# Side-chain swaps in a nanobody against a Thalassobacter STAS/SEC14 protein

The target is a STAS/SEC14 domain-containing protein from Thalassobacter, and the sequence here may be just one domain of it. The site is a largely hydrophobic, mostly helical surface, with charged residues around its edges.

Target sequence: MAIKYHEHATQPVFEIEVAGKITQADMDSVLPRLEAFLQRHGKVRMVEVIPTFEGFELSTIWEGIKFDVAHIRDIDRVAVVTDVGWIGGLTRALCRVSPLEIRVFDMADLEAARAWVEAP

Starting nanobody: QVQLVESGGGLVQTGDSLRLSCAASGRTSNTYLSGWFRQAPGKERELVAAIVVESGDAYYADFAKGRFTISRDNAKNMLYLRMSSLKPEDTAVYYCAAMVVDRDGDDYSATDYWGQGTQVTVSS

This is the structural model for those sequences.
């Protein structure tokens, strides 16, 4: 499965790890859980972890941007955690057309990313 | 609506260069990304290169780095892919794509538009 999903216990934060090509089955497994999470909290924050490019198709980034745009009003902060430099570039470009607060972190800084999305 | 029309495909030999063009028409002002995808027989469509329309920043799949260059002429609404050092493995139908981001009130949507494709065949 190319998507791992979990919710933080007490904060309105969810995490996904993307490790490969996202399929319709992956989306079908995650979207209902996310929708229920959004109903409970209204506005939420996200940590998106992209550990390597080797197990990951470039087209998945294209589809990932579409997902983020479709949910822009429900998410007010996104941490993108990756050592893949060009993903950071695309992410920063999205900030120019989006009201989302987005930051890019290296994989070594995963805990800092989590702390940042949980901060007031 | 956005319409995309590719041109410039054909039959070439290993080592040749080829330039693909994509003409965009319609409501192109909200285009966030433009890109080239390819699909070889029996394989899934894969992203070759993408360019952020406003910044001009370009991104490439590993197989394309160093050999292919994506560019965009914003005044003409033209997207290009210059392919050099072509290999038989590059044989595919190449598609121009655009991601258009629209706003309706506080809601955003992203829509993909696709051309019909142009065939590139690289003989050994």
């Amino acid at each position: 499965m190319a998507i791992k999903y979990h919710e933080h216990a007490t904060q309105p934060v969810f995490e996904i790890e993307v490790a490969g090509k996202i399929t319709q089955a992956d989306m079908d497994s995650v979207l209902p859980r996310l929708e229920a999470f959004l109903q409970r909290h209204g506005k939420v924050r996200m940590v998106e972890v992209i550990p390597t490019f080797e197990g990951f198709e470039l087209s998945t980034i294209w589809e990932g941007i579409k997902f983020d745009v479709a949910h822009i009003r429900d998410i007010d902060r996104v941490a993108v955690v990756t050592d893949v430099g060009w993903i950071g570039g695309l992410t920063r470009a999205l900030c120019r057309v989006s009201p989302l607060e987005i930051r890019v972190f290296d994989m070594a800084d995963l805990e800092a990313a989590r702390a940042w999305v949980e901060a007031p | 609506q956005v319409q995309l029309v590719e041109s410039g495909g054909g039959l070439v030999q290993t080592g040749d260069s080829l330039r693909l063009s994509c003409a965009a028409s319609g409501r192109t002002s909200n285009t966030y990304l433009s890109g080239w995808f390819r699909q070889a027989p029996g394989k899934e469509r894969e992203l070759v290169a993408a360019i952020v329309v406003e910044s001009g920043d370009a991104y490439y799949a590993d197989f394309a780095k160093g050999r292919f260059t994506i560019s965009r002429d914003n005044a003409k609404n033209m997207l290009y892919l210059r392919m050099s050092s072509l290999k038989p493995e590059d044989t595919a139908v190449y598609y121009c794509a655009a991601m258009v981001v629209d706003r309706d009130g506080d809601d955003y949507s992203a829509t993909d538009y696709w051309g019909q494709g142009t065939q590139v065949t690289v003989s050994s």

Every structure and binding outcome below is a computer prediction, with nothing measured. Numbering runs sequentially along each chain and follows no antibody scheme.

The starting nanobody reaches the target with all three CDR loops and part of its framework, and several of its side chains gather around target Trp62. Each mutant is built on the best design so far, the working design, and compared with it. All swaps are in the nanobody.

## Tyrosine 32 to phenylalanine

Introducing phenylalanine in place of tyrosine 32 is predicted to raise binding. In CDR1, Tyr32 lies against target Ile65, Ala93, Leu94 and Val97 and hydrogen bonds to the target backbone at Leu90 and Leu94. Phe32 keeps the nonpolar contacts and gives up the hydrogen bonding, while nanobody Val101 loses touch with target Val69.

A buried hydroxyl has to repay the cost of leaving water, and in this greasy patch it may not. The mutant becomes the working design.

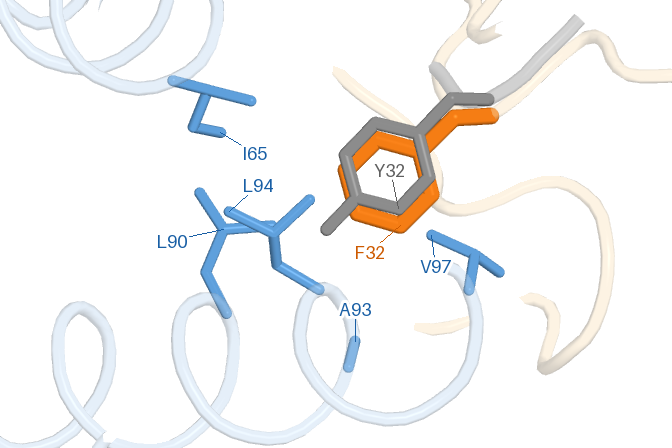
Tyrosine 32 to phenylalanine near target Ile65, Leu90, Ala93, Leu94 and Val97, with the old side chain gray, the new one orange and the target's residues blue. Dashes in these pictures mark polar contacts in a single prediction; the discussion ignores those that don't recur across predictions.

## Aspartate 112 to glutamine

Assuming the nanobody swaps aspartate 112 for glutamine, the modelled complex is far less stable. Asp112, in CDR3, hydrogen bonds to target Trp62 and forms a salt bridge with target Lys66, though it also sits near the like charge of target Glu63.

The mutant has no reliable placement, so there are no new contacts to read. Neutral glutamine cannot form the salt bridge, which this binding arrangement may depend on. Asp112 stays.

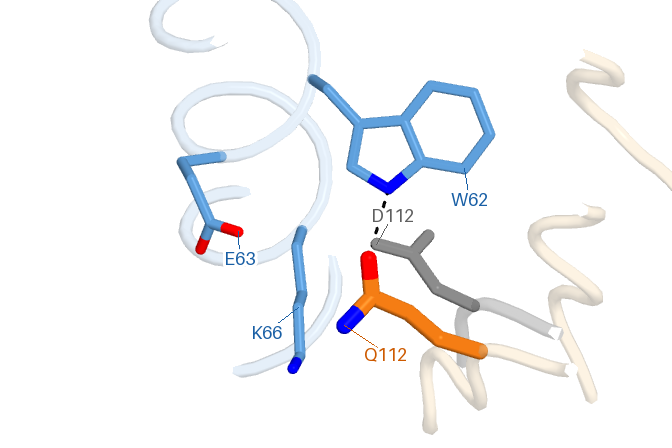
Aspartate 112 to glutamine, with target Trp62, Glu63 and Lys66.

## Methionine 99 to asparagine

What swapping methionine 99 for asparagine does to predicted binding is reduce it sharply. Met99, also in CDR3, rests against target Trp62, Ile65 and Lys66. With asparagine, the prediction cannot settle on a binding arrangement. A short polar amide is probably a poor cover for the surface around an indole ring, and the swap is dropped.

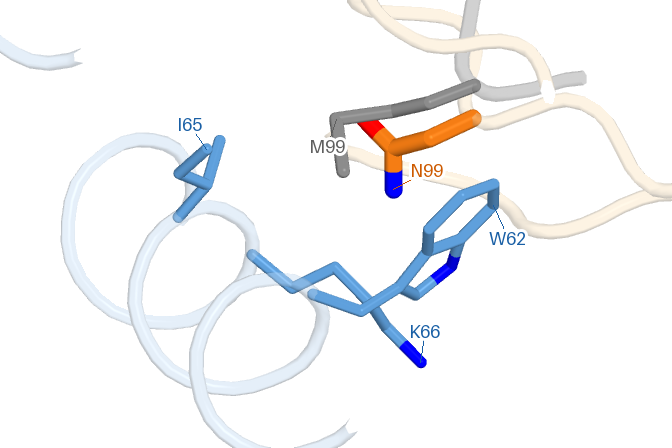
Methionine 99 to asparagine, with target Trp62, Ile65 and Lys66.

## Valine 52 to phenylalanine

Introducing phenylalanine for valine 52 is expected to lower binding. Val52, in CDR2, touches target Ala93. The ring keeps that contact and reaches target Leu90, and nanobody Val101 regains target Val69.

The losses lie elsewhere: nanobody Leu47 and Ala50 leave target Trp62, and the salt bridge from nanobody Glu44 to target Lys21 breaks. The extra bulk may lever the nanobody away from those contacts. Val52 is kept.

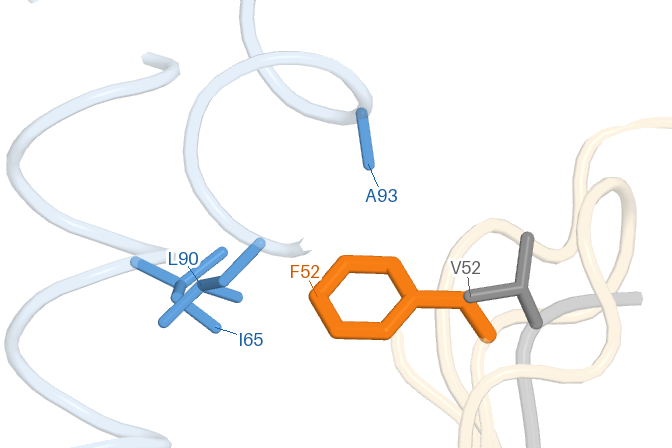
Valine 52 to phenylalanine, with target Ile65, Leu90 and Ala93.

## Methionine 99 to tryptophan

With methionine 99 swapped for tryptophan, the computed complex is far more stable. Where methionine meets target Trp62, Ile65 and Lys66, Trp99 meets Leu58 and Trp62, and the whole nanobody shifts on the target.

In CDR1, Phe32 trades target Ile65 for Trp62, and Leu33 moves from target Trp62 to Trp86 and Leu90. Framework Phe37 also leaves target Trp62. Together with the asparagine result, this suggests that position 99 suits a large hydrophobic side chain, although the gain may owe much to the new seating. This is now the working design.

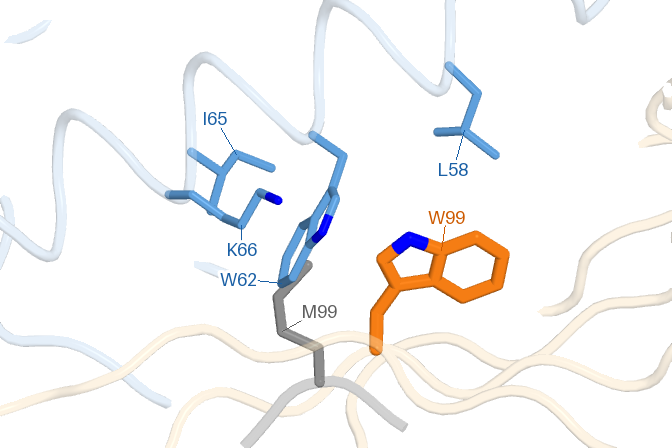
Methionine 99 to tryptophan, with target Leu58, Trp62, Ile65 and Lys66.

## Phenylalanine 32 to isoleucine

Swapping phenylalanine 32 for isoleucine reduces predicted binding. In the shifted complex, Phe32 spans target Trp62, Leu90, Ala93, Leu94 and Val97, whereas Ile32 reaches only the leucines.

CDR2 changes too. Its Ala50 and Val52 come off target Trp86, and its Asp57 exchanges a backbone hydrogen bond to that residue for simple packing. A smaller, branched side chain seems unable to fill the space a flat ring occupies, so Phe32 remains.

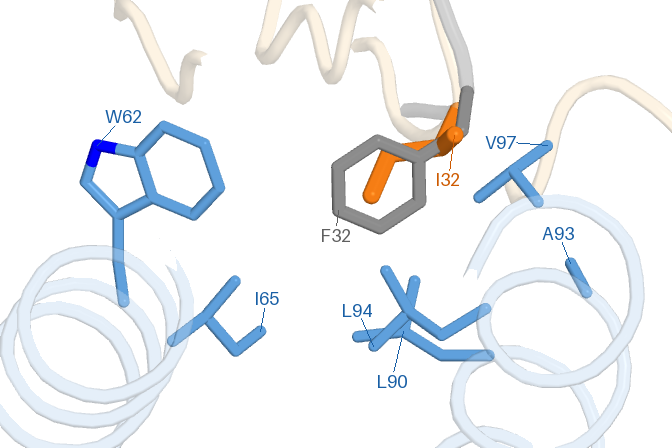
Phenylalanine 32 to isoleucine, with target Trp62, Ile65, Leu90, Ala93, Leu94 and Val97.

## Tyrosine 59 to leucine

Introducing leucine at tyrosine 59 is predicted to lower binding greatly. This CDR2 tyrosine now lies against target Trp86 and the target loop from Phe53 to Gly55, hydrogen bonding to that loop's backbone at Glu54 and Gly55. Leucine retains only the contacts with target Phe53 and Trp86.

Nanobody Val101 gains target Trp62, but Leu33 and Ala50 lose target Trp86, and Phe32 loses target Val97. Tyrosine plausibly fits because it offers both a ring to aromatic neighbours and a hydroxyl to loop backbone. The swap is set aside.

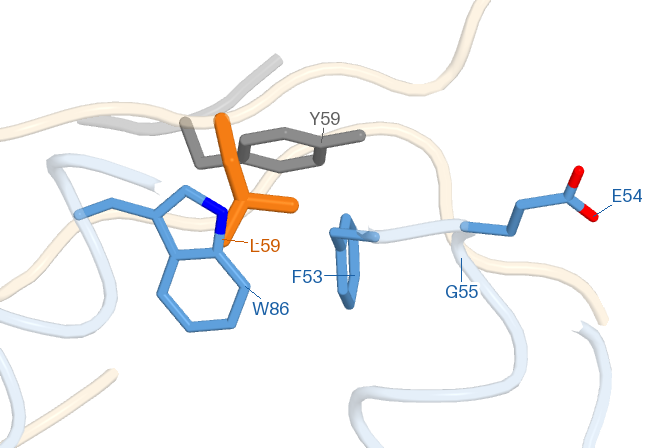
Tyrosine 59 to leucine, with target Phe53, Glu54, Gly55 and Trp86.

## Phenylalanine 32 to leucine

If phenylalanine 32 becomes leucine, the modelled complex is much less stable. The ring's contacts between target Trp62 and the helix carrying Leu90 and Leu94 give way to no dependable arrangement at all.

Hydrophobicity alone is apparently not enough here, although the contacts do not explain why leucine fares worse than isoleucine. The working design is unchanged.

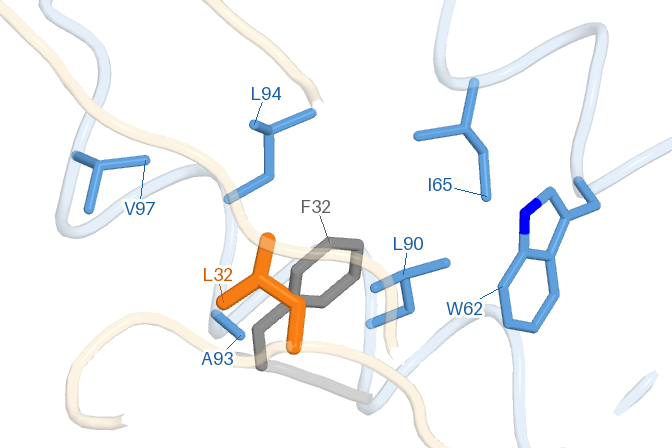
Phenylalanine 32 to leucine, with target Trp62, Ile65, Leu90, Ala93, Leu94 and Val97.

## Valine 101 to isoleucine and tyrosine 108 to arginine

What swapping valine 101 for isoleucine and tyrosine 108 for arginine does to expected binding is reduce it. Both sit in CDR3. Ile101 touches target Val97 just as valine does. Tyr108 leans on target Ile72 and Pro99, while Arg108 keeps Pro99, loses Ile72 and hydrogen bonds to the target backbone at Val97. Nanobody Phe32 also loses target Val97.

Trading nonpolar contact for an exposed hydrogen bond may be a poor bargain, but neither swap can be blamed separately. Neither is carried forward.

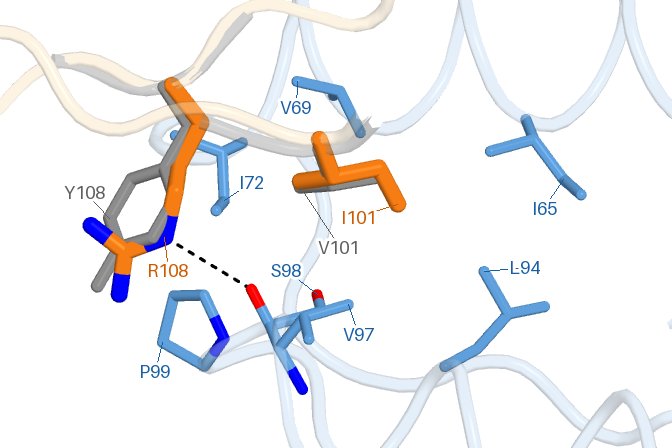
Valine 101 to isoleucine and tyrosine 108 to arginine, with target residues including Ile72, Val97 and Pro99.

## Valine 101 to alanine and serine 109 to lysine

Introducing alanine for valine 101 along with lysine for serine 109 is predicted to lower binding steeply. Beforehand, Val101 touches target Val97, and Ser109 only grazes target Val69. The mutant cannot be placed with confidence.

Alanine removes nonpolar surface, and lysine brings a long charged chain near a hydrophobic patch. Either or both could be responsible, and both are discarded.

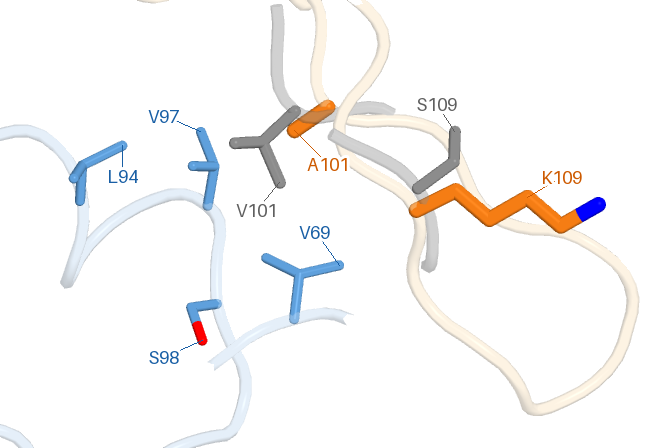
Valine 101 to alanine and serine 109 to lysine, with target Val69, Leu94, Val97 and Ser98.

## Tyrosine 59 to leucine and threonine 111 to tyrosine

Assuming tyrosine 59 becomes leucine and threonine 111 becomes tyrosine, the computed complex is far less stable. Leu59 again keeps target Phe53 and Trp86 but lacks the hydrogen bonds to the target loop. Position 111, in CDR3, merely brushes target Trp62 with either side chain.

The leucine swap alone already carries a large predicted penalty, and Tyr111 shows no sign of rescuing it. The working design keeps both original residues.

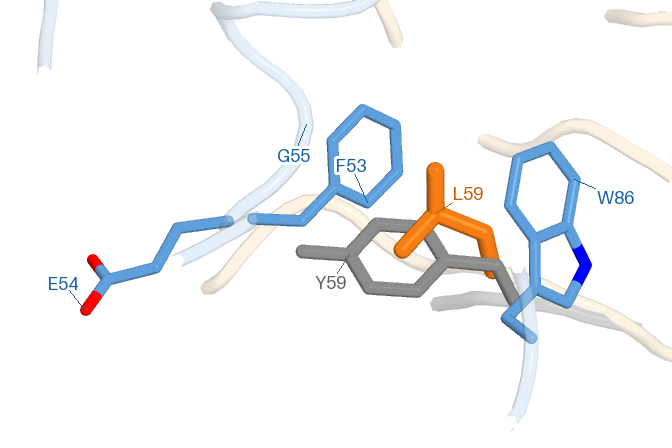
Tyrosine 59 to leucine, with target Phe53, Glu54, Gly55 and Trp86.

## Alanine 50 to leucine and aspartate 112 to glutamine

Swapping alanine 50 for leucine and aspartate 112 for glutamine improves predicted binding. Ala50, in CDR2, touches only target Trp86, while Leu50 extends to target Phe53 and Leu58 as well. Gln112 stays against target Trp62 without aspartate's hydrogen bond.

Elsewhere, nanobody Phe32 trades target Val97 for Ile65, and nanobody Glu54 moves its packing from target Arg96 to Ala93. Nanobody Asp57 gains packing against target Trp86, and Leu47 leaves target Gly55.

Why is glutamine tolerated now? In the shifted complex, Asp112 already lacks its salt bridge to target Lys66, so there may be less to lose. Filling a hydrophobic gap with Leu50 is a plausible source of the gain, but that swap is never tested alone. Both enter the working design.

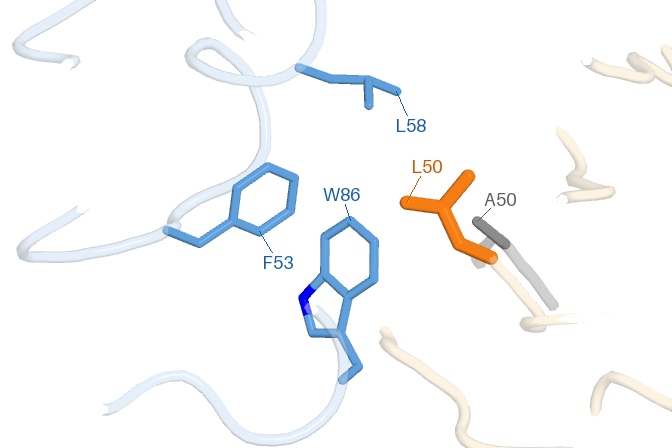
Alanine 50 to leucine, with target Phe53, Leu58 and Trp86.

## Phenylalanine 32 to tryptophan

Introducing tryptophan for phenylalanine 32 is expected to lower binding severely. Phe32 here touches target Trp62, Ile65, Leu90 and Leu94, and Trp32 holds only Ile65 and Leu94.

The larger ring reaches less of the target, which suggests that it cannot sit in the same space. With the other swaps at this position, that points to a site selective for size and shape. Phe32 stays.

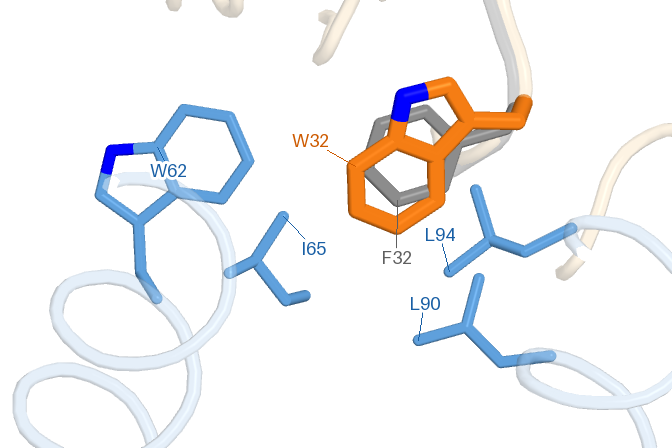
Phenylalanine 32 to tryptophan, with target Trp62, Ile65, Leu90 and Leu94.

## Serine 55 to tyrosine and aspartate 107 to tyrosine

With serine 55 and aspartate 107 both swapped for tyrosine, the modelled complex is much less stable. Ser55, in CDR2, has no consistent target contact, and Asp107, in CDR3, only skims target Arg73. No trustworthy arrangement emerges for the mutant.

Such marginal contacts do not explain the loss. Bulky rings might disturb the loops' shapes, but that is a guess. Neither swap is kept.

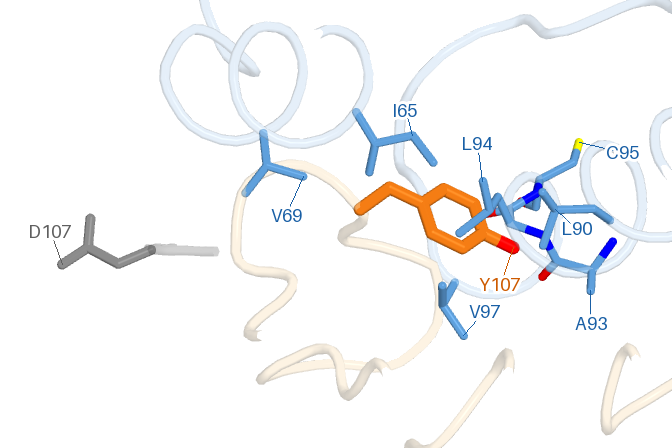
Aspartate 107 to tyrosine, with the mutant laid onto the earlier design's pose near target residues including Ile65, Val69, Leu94 and Val97.

## Leucine 50 to asparagine and tyrosine 108 to arginine

What swapping leucine 50 for asparagine and tyrosine 108 for arginine does to predicted binding is reduce it drastically. Leu50 sits among target Phe53, Leu58 and Trp86, and Tyr108 lies against target Ile72 and Pro99. The mutant's position on the target is unresolved.

Both swaps put strongly polar groups against nonpolar surface, a likely cost, though their shares cannot be separated. The working design stands.

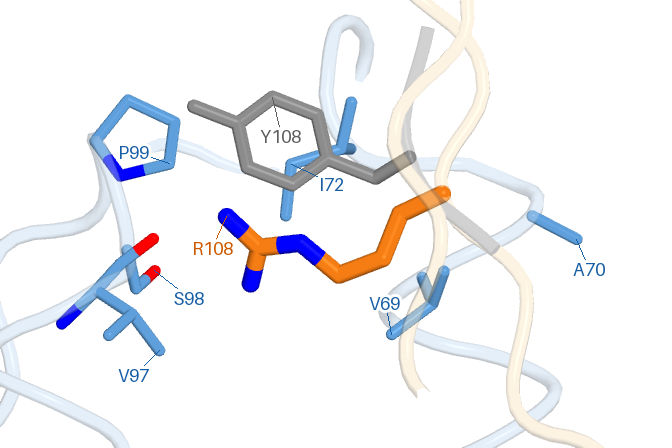
Tyrosine 108 to arginine, with the mutant laid onto the earlier design's pose near target residues including Val69, Ile72, Val97 and Pro99.

## The best design

The best design carries tyrosine 32 to phenylalanine, alanine 50 to leucine, methionine 99 to tryptophan and aspartate 112 to glutamine. It is predicted to bind far better than the starting nanobody, with a confidently modelled interface.

Final nanobody: QVQLVESGGGLVQTGDSLRLSCAASGRTSNTFLSGWFRQAPGKERELVALIVVESGDAYYADFAKGRFTISRDNAKNMLYLRMSSLKPEDTAVYYCAAWVVDRDGDDYSATQYWGQGTQVTVSS

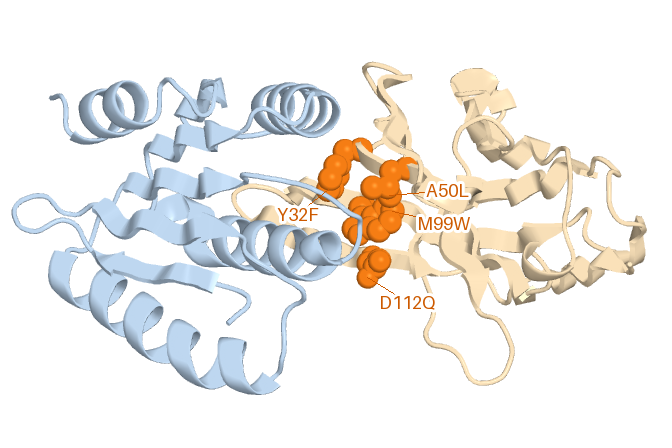
The whole final complex, with the target pale blue, the nanobody pale orange and the side chains that differ from the start as orange spheres.

## What this target wants from a binder

The predictions favor well-fitted hydrophobic side chains around target Trp62 and Trp86. At nanobody position 99, that means tryptophan against target Leu58 and Trp62. At position 32, it means phenylalanine among target Trp62, Ile65, Leu90 and Leu94, in preference to tyrosine, tryptophan, isoleucine or leucine. At position 59, they favor tyrosine, which meets target Phe53 and Trp86 while hydrogen bonding to the target's loop backbone.

Support is weaker for nanobody Leu50, Val101 and Tyr108, which change only in paired swaps, but it leans toward keeping hydrophobic or aromatic side chains there. At the edges, the final model has salt bridges from nanobody Glu44 to target Lys21 and from nanobody Glu54 to target Arg96, neither tested directly.

The predictions argue against short polar side chains in the hydrophobic core, a bulky ring at position 52, and the pair of tyrosines at 55 and 107. They also favor rechecking a swap after the binder shifts: Gln112 is very costly in the early arrangement, yet belongs to the best design alongside Trp99 and Leu50.